Biochemist: Which surface does this antibody Fv cover on YabP, the sporulation protein from Eubacteriales?

Target: MEEKVKKPHSLQLENRNGLKMTGVTDVEAFDEECVTVYTDYGCLSISGSALHIDELNIKNGVLQISGEVSALVYSSKKSKEKGFLKRVFGA

Starting binder: VH: EVQLQQSGPELVKPGASVKISCKASGYTSTDYYMNWMKQSPEKSLEWIGEIDMDDGDTTDNQKFKAKATLTVDKSSSTAYMQLKSLTSEDSAVYYCARLGAGYWGQGTSVTVSS VL: DIVLTQSPASLAVSLGQRATISCRASESINSLLALAFQWYQQKPGQPPKVLIYAASKLASGVPARFSGSGSGTDFSLNIHPVEEDDIAMYFCQQGGSNTWTFGGGTKLEIK

Predicted structure:
Amino acid sequence: MEEKVKKPHSLQLENRNGLKMTGVTDVEAFDEECVTVYTDYGCLSISGSALHIDELNIKNGVLQISGEVSALVYSSKKSKEKGFLKRVFGA
Amino acid sequence: EVQLQQSGPELVKPGASVKISCKASGYTSTDYYMNWMKQSPEKSLEWIGEIDMDDGDTTDNQKFKAKATLTVDKSSSTAYMQLKSLTSEDSAVYYCARLGAGYWGQGTSVTVSS
Amino acid sequence: DIVLTQSPASLAVSLGQRATISCRASESINSLLALAFQWYQQKPGQPPKVLIYAASKLASGVPARFSGSGSGTDFSLNIHPVEEDDIAMYFCQQGGSNTWTFGGGTKLEIK
Repeated sequence: MEEKVKKPHSLQLENRNGLKMTGVTDVEAFDEECVTVYTDYGCLSISGSALHIDELNIKNGVLQISGEVSALVYSSKKSKEKGFLKRVFGA
Repeated sequence: EVQLQQSGPELVKPGASVKISCKASGYTSTDYYMNWMKQSPEKSLEWIGEIDMDDGDTTDNQKFKAKATLTVDKSSSTAYMQLKSLTSEDSAVYYCARLGAGYWGQGTSVTVSS
Repeated sequence: DIVLTQSPASLAVSLGQRATISCRASESINSLLALAFQWYQQKPGQPPKVLIYAASKLASGVPARFSGSGSGTDFSLNIHPVEEDDIAMYFCQQGGSNTWTFGGGTKLEIK
């Protein structure tokens, strides 16, 4: 029996310089120009410059990023490996 | 309270194997990885590898791949590390830990003597 | 693998003075990986104890005279004022991507 409840996901971008997200389940890759984030509603690719993680709350799946954001692209790509958040912080 | 309780000291002969246990309590162990470290006298800590306490999937330091085998008994929340073909260079204190959270077991001394 | 190089290997400091321990990473540690960057204190016969997590955050129950700073390739642990109880080995640690690595350690003594 499959009973996974999808974690609600939201995204708020202010001034293309502050990005707050909820429902983040993992982070696959991060550098100052590209961040790949997983949610129950798809994979989000974040492109920009000087990208920096300001805050991460693993309990709530909240992620806050600063830096100049140039693109936000959802895809149906699914995580195939256990990511940084699961290995370091669990679940 | 989180506790990682390791098995007791081992005194073994060269060529033997030893299996060290690490029992997790005070948290849901299947939500986390368990890490293993070696600390030999006068040397820094070395990471041996990690194991997913739920499905037994491992990531190993290449240096220790032929030496150490990591396993888990999910039902008892206990991780194991088997060290094989022991030599005097394997004499060390071995730790289990949740490295992200900074919870460490008390250490298990392994002494290989001829 | 990211190699962590600690300096100095050994440090003697007078009580009440400042001790500074450096940890240099062979590759830049970005802000995600820095969440797993930690400083440990280890006394003889004991496991390591976390002092600083996420590069700069003070662990629960650790005195405020310990502090961590740095980013990229250069990280520091500061102890001010140094007290008798601070005689120990200190290690930096990074990890989370694929491997965990530790610095070589710094022995702190009171002169």

Structural biologist: A short helix near the target's C-terminus, its flanking loops and the neighboring strands. Light CDR1 lies across the strands and the helix's Phe84, light CDR3 meets Arg87 and Val88, and the heavy chain reaches from Lys82 to Ala91. All structures and binding effects here are computed, not measured. Numbering runs sequentially along each chain, and residues marked heavy or light are the binder's.

Biochemist: The first mutant combines heavy Asp57Glu, light Leu32Met and light Gly96Tyr. Asp57 grazes target Lys82, Leu32 sits against Val27, Phe30, Ile53 and Phe84, and Gly96's backbone hydrogen-bonds to Arg87. Does it stick better?

Structural biologist: No, predicted binding is worse. The mutant cannot be placed reliably, so contacts cannot single out a cause.

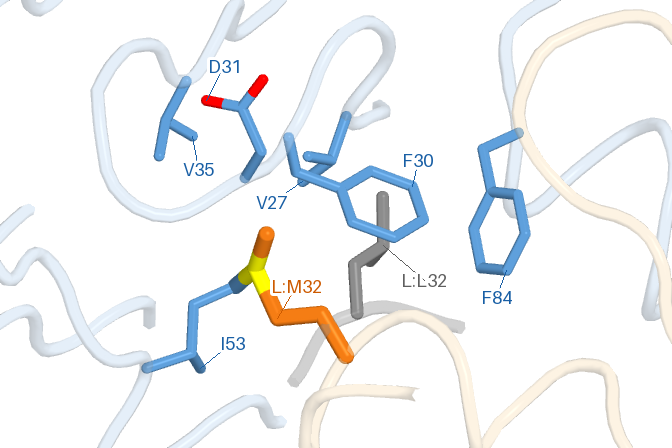
Light Leu32Met near target Val27, Phe30, Ile53 and Phe84, with the old side chain gray, the new one orange and target residues blue. Throughout, dashed lines are the polar contacts of just the one model drawn; some don't hold up in repeat predictions, and the text doesn't count them.

Biochemist: Take light Ser31Gly with Gly96Ile. Ser31 touches target His52 and Ile53 and bonds to Ile53's backbone, while Gly96 bonds to Arg87. Stronger, weaker or unchanged?

Structural biologist: Much weaker, by prediction, with an uncertain pose. Losing the hydroxyl or crowding the glycine site could each contribute.

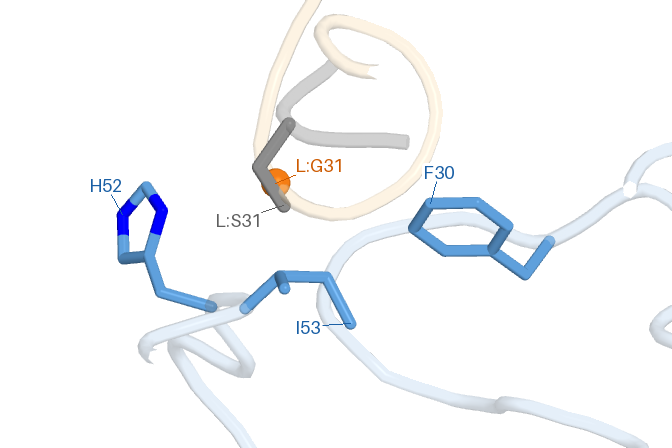
Light Ser31Gly beside target Phe30, His52 and Ile53.

Biochemist: Should light Leu32Arg alone, replacing the leucine against target Val27, Phe30, Ile53 and Phe84, bind worse than the baseline?

Structural biologist: Yes, it is predicted to be worse. No dependable pose emerges, but burying a charge among those hydrophobic side chains is probably costly.

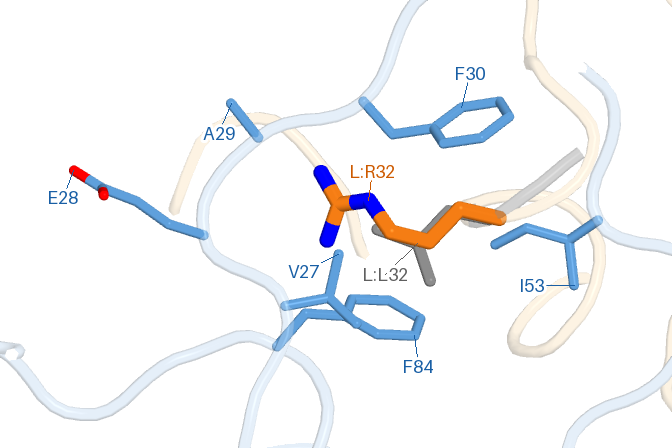
Light Leu32Arg laid onto the earlier pose, near target Val27, Phe30, Ile53 and Phe84.

Biochemist: Heavy Tyr32 rests against target Phe89 and Gly90, and the backbones of light Gly96 and Ser97 bond to Arg87. What do heavy Tyr32Trp, light Gly96Tyr and light Ser97Asp do to affinity?

Structural biologist: They reduce predicted affinity and leave the placement unresolved. Gly96 is replaced again, though never by itself, so it is only a suspect.

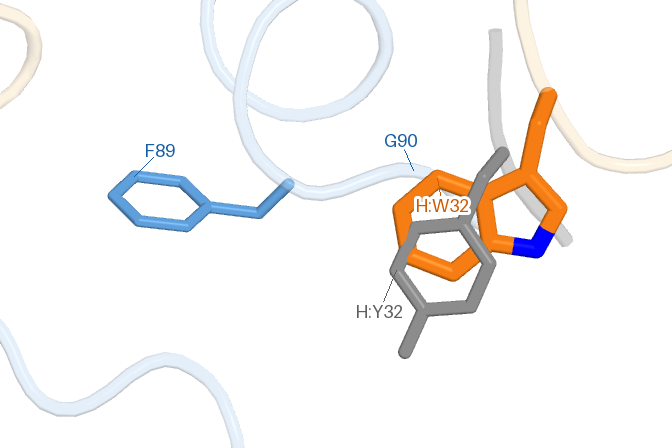
Heavy Tyr32Trp beside target Phe89 and Gly90.

Biochemist: Heavy Gly100, in CDR3, just brushes target Val88, and light Ser97 has that backbone bond to Arg87. Does heavy Gly100Val with light Ser97Gln stick better?

Structural biologist: Yes, predicted binding improves, and this becomes the baseline. Heavy Val100 nestles against Val88 and Phe89, and light Gln97 keeps the bond, although light Ala36 loses Val88. Added hydrophobic contact with the helix is a plausible reason, but neither edit is isolated.

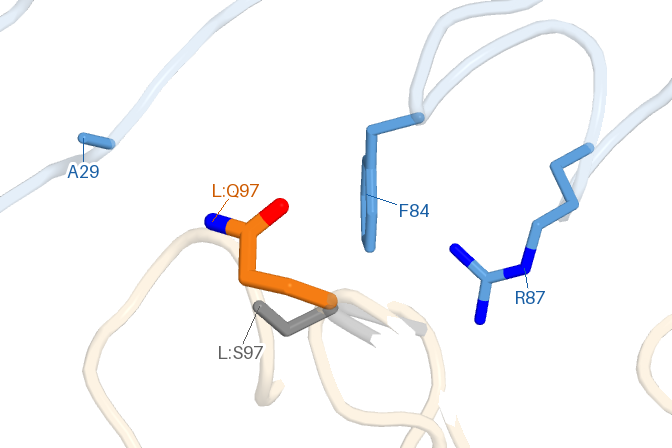
Light Ser97Gln near target Ala29, Phe84 and Arg87.

Biochemist: In this baseline, heavy Asp57 forms a salt bridge with target Lys82, and light Asn98 skims Arg87. Is heavy Asp57Ser with light Asn98Asp stronger, weaker or unchanged?

Structural biologist: About unchanged in the predictions, so neither is kept. Ser57 hydrogen-bonds to Lys82, and Asp98's backbone bonds to Arg87. Either that salt bridge is dispensable or the edits offset each other.

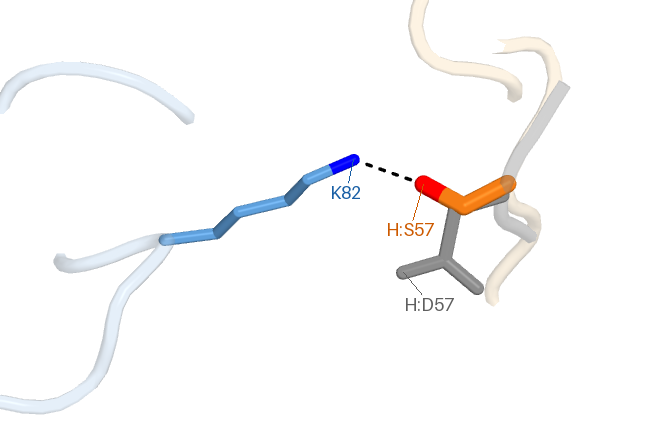
Heavy Asp57Ser beside target Lys82.

Biochemist: Light Leu32 still contacts target Val27, Phe30, Ile53 and Phe84. Should Leu32Asn bind worse than the baseline?

Structural biologist: Yes, far worse by prediction, without a trustworthy pose. Asparagine is near leucine's size but polar, so together with arginine it suggests this site needs hydrophobicity.

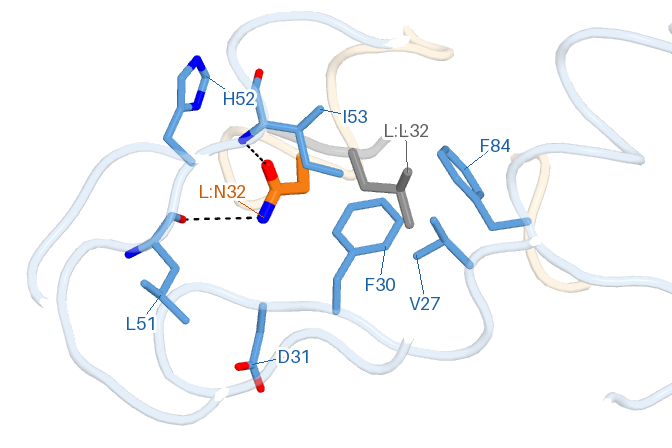
Light Leu32Asn near target Val27, Phe30, Ile53 and Phe84.

Biochemist: Heavy Asp52, in CDR2, makes a salt bridge with target Lys82. What does Asp52Tyr do to affinity?

Structural biologist: It raises predicted affinity and joins the baseline. Tyr52 lies against Lys82 and Lys86 and hydrogen-bonds to Lys86, while a backbone bond to Arg87 passes from light Gln97 to Asn98. The ring probably covers the lysines' hydrocarbon stems, with heavy Asp55 and Asp57 still supplying negative charge.

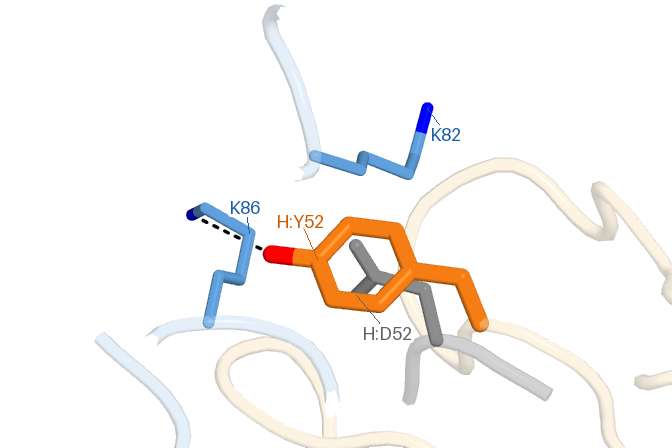
Heavy Asp52Tyr beside target Lys82 and Lys86.

Biochemist: Heavy Val100 touches target Val88 and Phe89, and light Trp100 touches Arg87 and Val88. Does heavy Val100Leu with light Trp100Gln stick better?

Structural biologist: No, modelled binding is worse. Leu100 reaches only Val88, and Gln100 makes no lasting contact. Heavy Asp31 also loses Ala91, and heavy Tyr32 loses Phe89. The hold on the helix seems to loosen, through either edit or both.

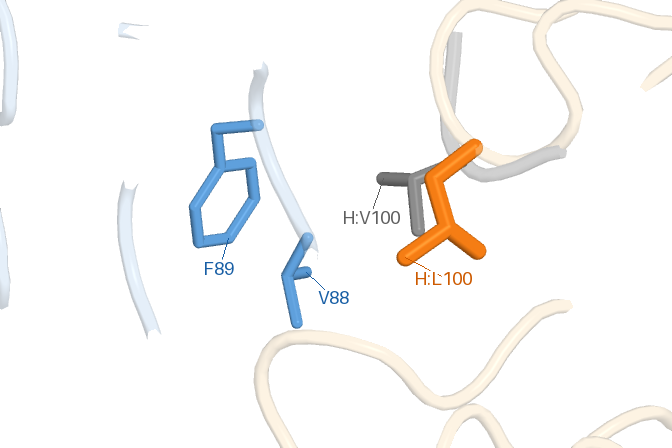
Heavy Val100Leu beside target Val88 and Phe89.

Biochemist: Heavy Asp55 pairs with target Lys82, light Gly96 bonds to Arg87, and light Trp100 covers Arg87 and Val88. Is heavy Asp55Glu with light Gly96Glu and Trp100Gln stronger, weaker or unchanged?

Structural biologist: Much weaker, as computed, and no convincing placement appears. Offering acids to this basic stretch seems insufficient, perhaps because light CDR3 loses its fit.

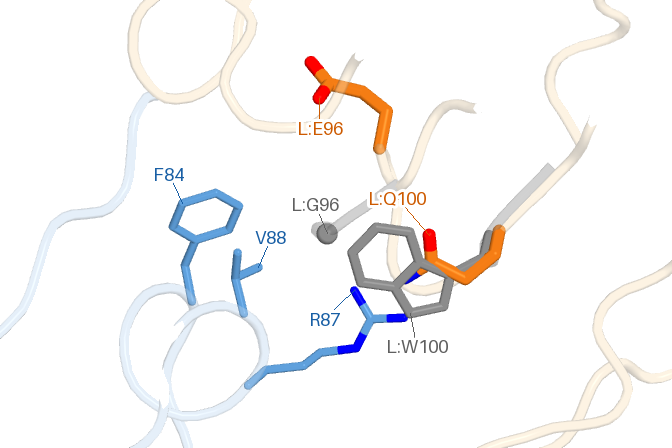
Light Gly96Glu and Trp100Gln laid onto the earlier pose, near target Phe84, Arg87 and Val88.

Biochemist: Light Ser31 meets target His52 and Ile53, and light Trp100 meets Arg87 and Val88. Should Ser31Gln with Trp100Tyr bind worse than the baseline?

Structural biologist: Yes, the prediction is worse. Gln31 touches Phe30 and His52 and bonds to the backbones of Leu51 and Ile53, but light Leu32 loses Ile53, and Tyr100 scarcely reaches its partners. New hydrogen bonds may not repay the lost packing.

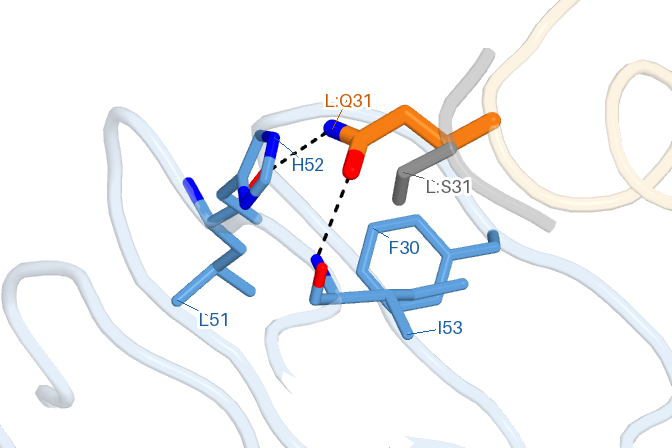
Light Ser31Gln near target Phe30, Leu51, His52 and Ile53.

Biochemist: Heavy Glu50 forms a salt bridge with target Arg87, light Thr99 grazes that arginine, and light Ser31 bonds to Ile53. What do heavy Glu50Tyr, light Ser31Ala and light Thr99Tyr do to affinity?

Structural biologist: They sharply reduce predicted affinity, and the pose shifts. Tyr50 hardly meets Arg87, Tyr99 has no stable partner, and Ala31 touches Ile53 and Glu55, bonding to Ile53 backbone to backbone. Heavy CDR1 trades contacts along the target's tail. Losing the salt bridge may contribute.

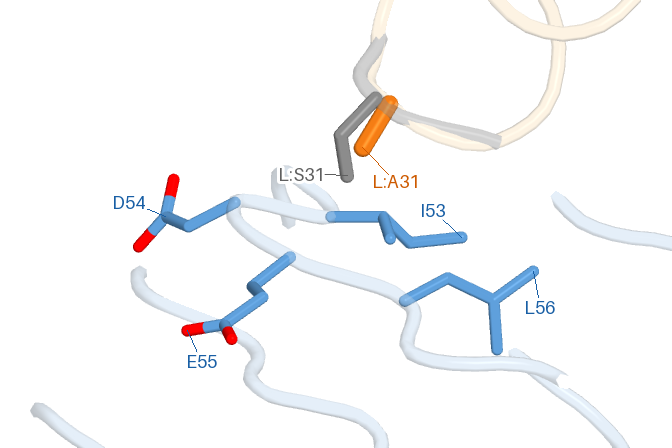
Light Ser31Ala near target Ile53, Asp54, Glu55 and Leu56, with the old binder laid onto the new pose.

Biochemist: Heavy Tyr52 holds target Lys82 and Lys86, light Ser31 meets His52 and Ile53, and light Leu32 now touches Val27, Glu28, Ala29, Ile53 and Phe84. Does heavy Tyr52Ser with light Ser31Glu and Leu32Tyr stick better?

Structural biologist: No, predicted binding is far worse, with no settled pose. Removing the ring from the lysines and enlarging light Leu32 are both plausible costs.

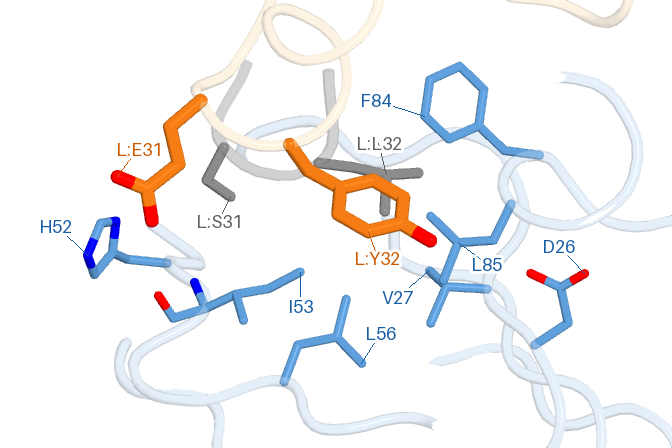
Light Leu32Tyr and Ser31Glu near target Val27, His52, Ile53 and Phe84.

Biochemist: Heavy Asp31 touches target Ala91 and bonds to its backbone, heavy Asp57 pairs with Lys82, and light Leu35 contacts Leu56. Is heavy Asp31Thr and Asp57Trp with light Leu35Lys stronger, weaker or unchanged?

Structural biologist: Much weaker in the predictions. Thr31 keeps its contacts, Trp57 touches Lys82 without a salt bridge, and Lys35 meets Phe89 instead of Leu56. Despite gains elsewhere, heavy Tyr32 loses Phe89 and Gly90, and heavy Tyr52 loses its Lys86 bond. A charge in hydrophobic surroundings may be partly responsible.

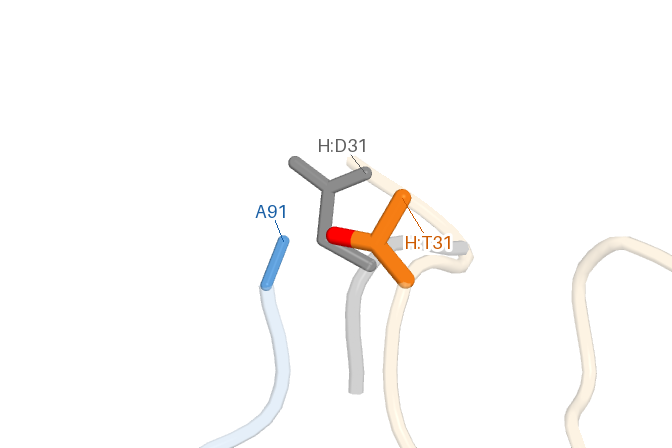
Heavy Asp31Thr beside target Ala91.

Biochemist: Should light Ser31Leu alone, replacing the serine that touches target His52 and bonds to Ile53, bind worse than the baseline?

Structural biologist: Yes, it is expected to be worse. Leu31 only rests against Ile53, although light Gln97 gains Ala29 and a bond to Arg87. The lost serine contacts apparently go unrepaid in this setting.

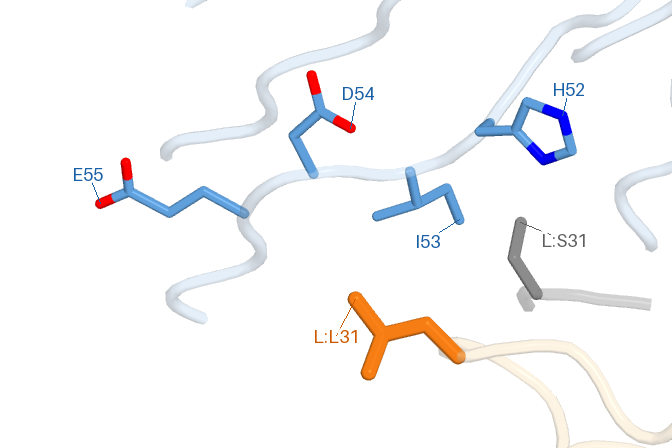
Light Ser31Leu near target His52, Ile53, Asp54 and Glu55.

Biochemist: Light Ile29 has no steady target contact, Ser31 meets target His52 and Ile53, and Asn98's backbone bonds to Arg87. What do light Ile29Leu, Ser31Leu and Asn98Lys together do to affinity?

Structural biologist: They raise predicted affinity, and all three are kept. Leu29 remains off the target, Leu31 spans Ile53, Asp54 and Glu55, and Lys98 retains the backbone bond. Heavy Asp31 and Tyr33 gain Lys86, and heavy Asp55 gains a salt bridge with Lys80. Since Ser31Leu alone fares worse, its partners may reseat the loops, though the contacts don't show how.

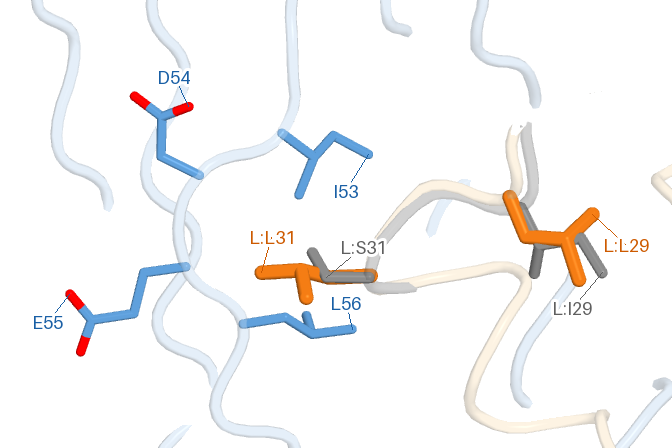
Light Ser31Leu and Ile29Leu near target Ile53, Asp54, Glu55 and Leu56, with the old binder laid onto the new pose.

Biochemist: Which design is best overall?

Structural biologist: That one, carrying heavy Asp52Tyr and Gly100Val with light Ile29Leu, Ser31Leu, Ser97Gln and Asn98Lys. It is predicted to bind far better than the start, with moderate confidence in the interface.

Final binder: VH: EVQLQQSGPELVKPGASVKISCKASGYTSTDYYMNWMKQSPEKSLEWIGEIYMDDGDTTDNQKFKAKATLTVDKSSSTAYMQLKSLTSEDSAVYYCARLVAGYWGQGTSVTVSS VL: DIVLTQSPASLAVSLGQRATISCRASESLNLLLALAFQWYQQKPGQPPKVLIYAASKLASGVPARFSGSGSGTDFSLNIHPVEEDDIAMYFCQQGGQKTWTFGGGTKLEIK

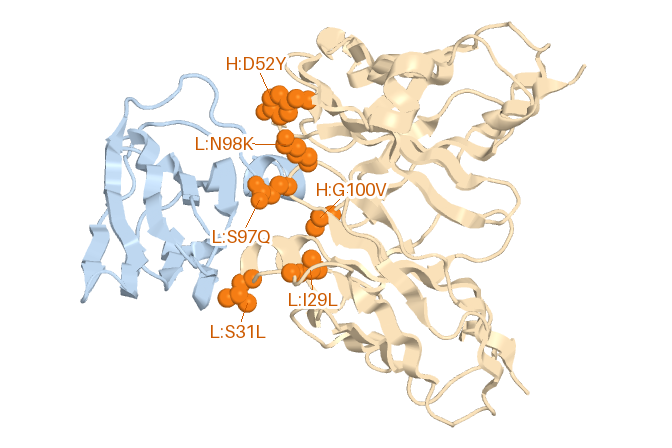
The whole final complex, with the target pale blue, the binder pale orange and side chains that differ from the start as orange spheres.

Biochemist: What does this target want from a binder?

Structural biologist: The predictions favor hydrophobic side chains over its strands and helix: light Leu32 against Val27, Phe30, Ile53 and Phe84, light Leu35 near Leu56 and Phe89, heavy Val100 against Val88 and Phe89, and light Trp100 over Arg87 and Val88. For the basic residues, they favor heavy Tyr52 along Lys82 and Lys86, acids at heavy 50 and 55 for Arg87 and the loop lysines, and backbone bonds from light 96 to 98 to Arg87. Light 31 depends on context, with leucine favored only alongside its companion edits.

The clearest thing to avoid is a polar or charged residue at light 32. Replacing light Gly96, Trp100 or Leu35, or heavy Glu50, also accompanies weaker predicted binding, though only ever in combination with other edits.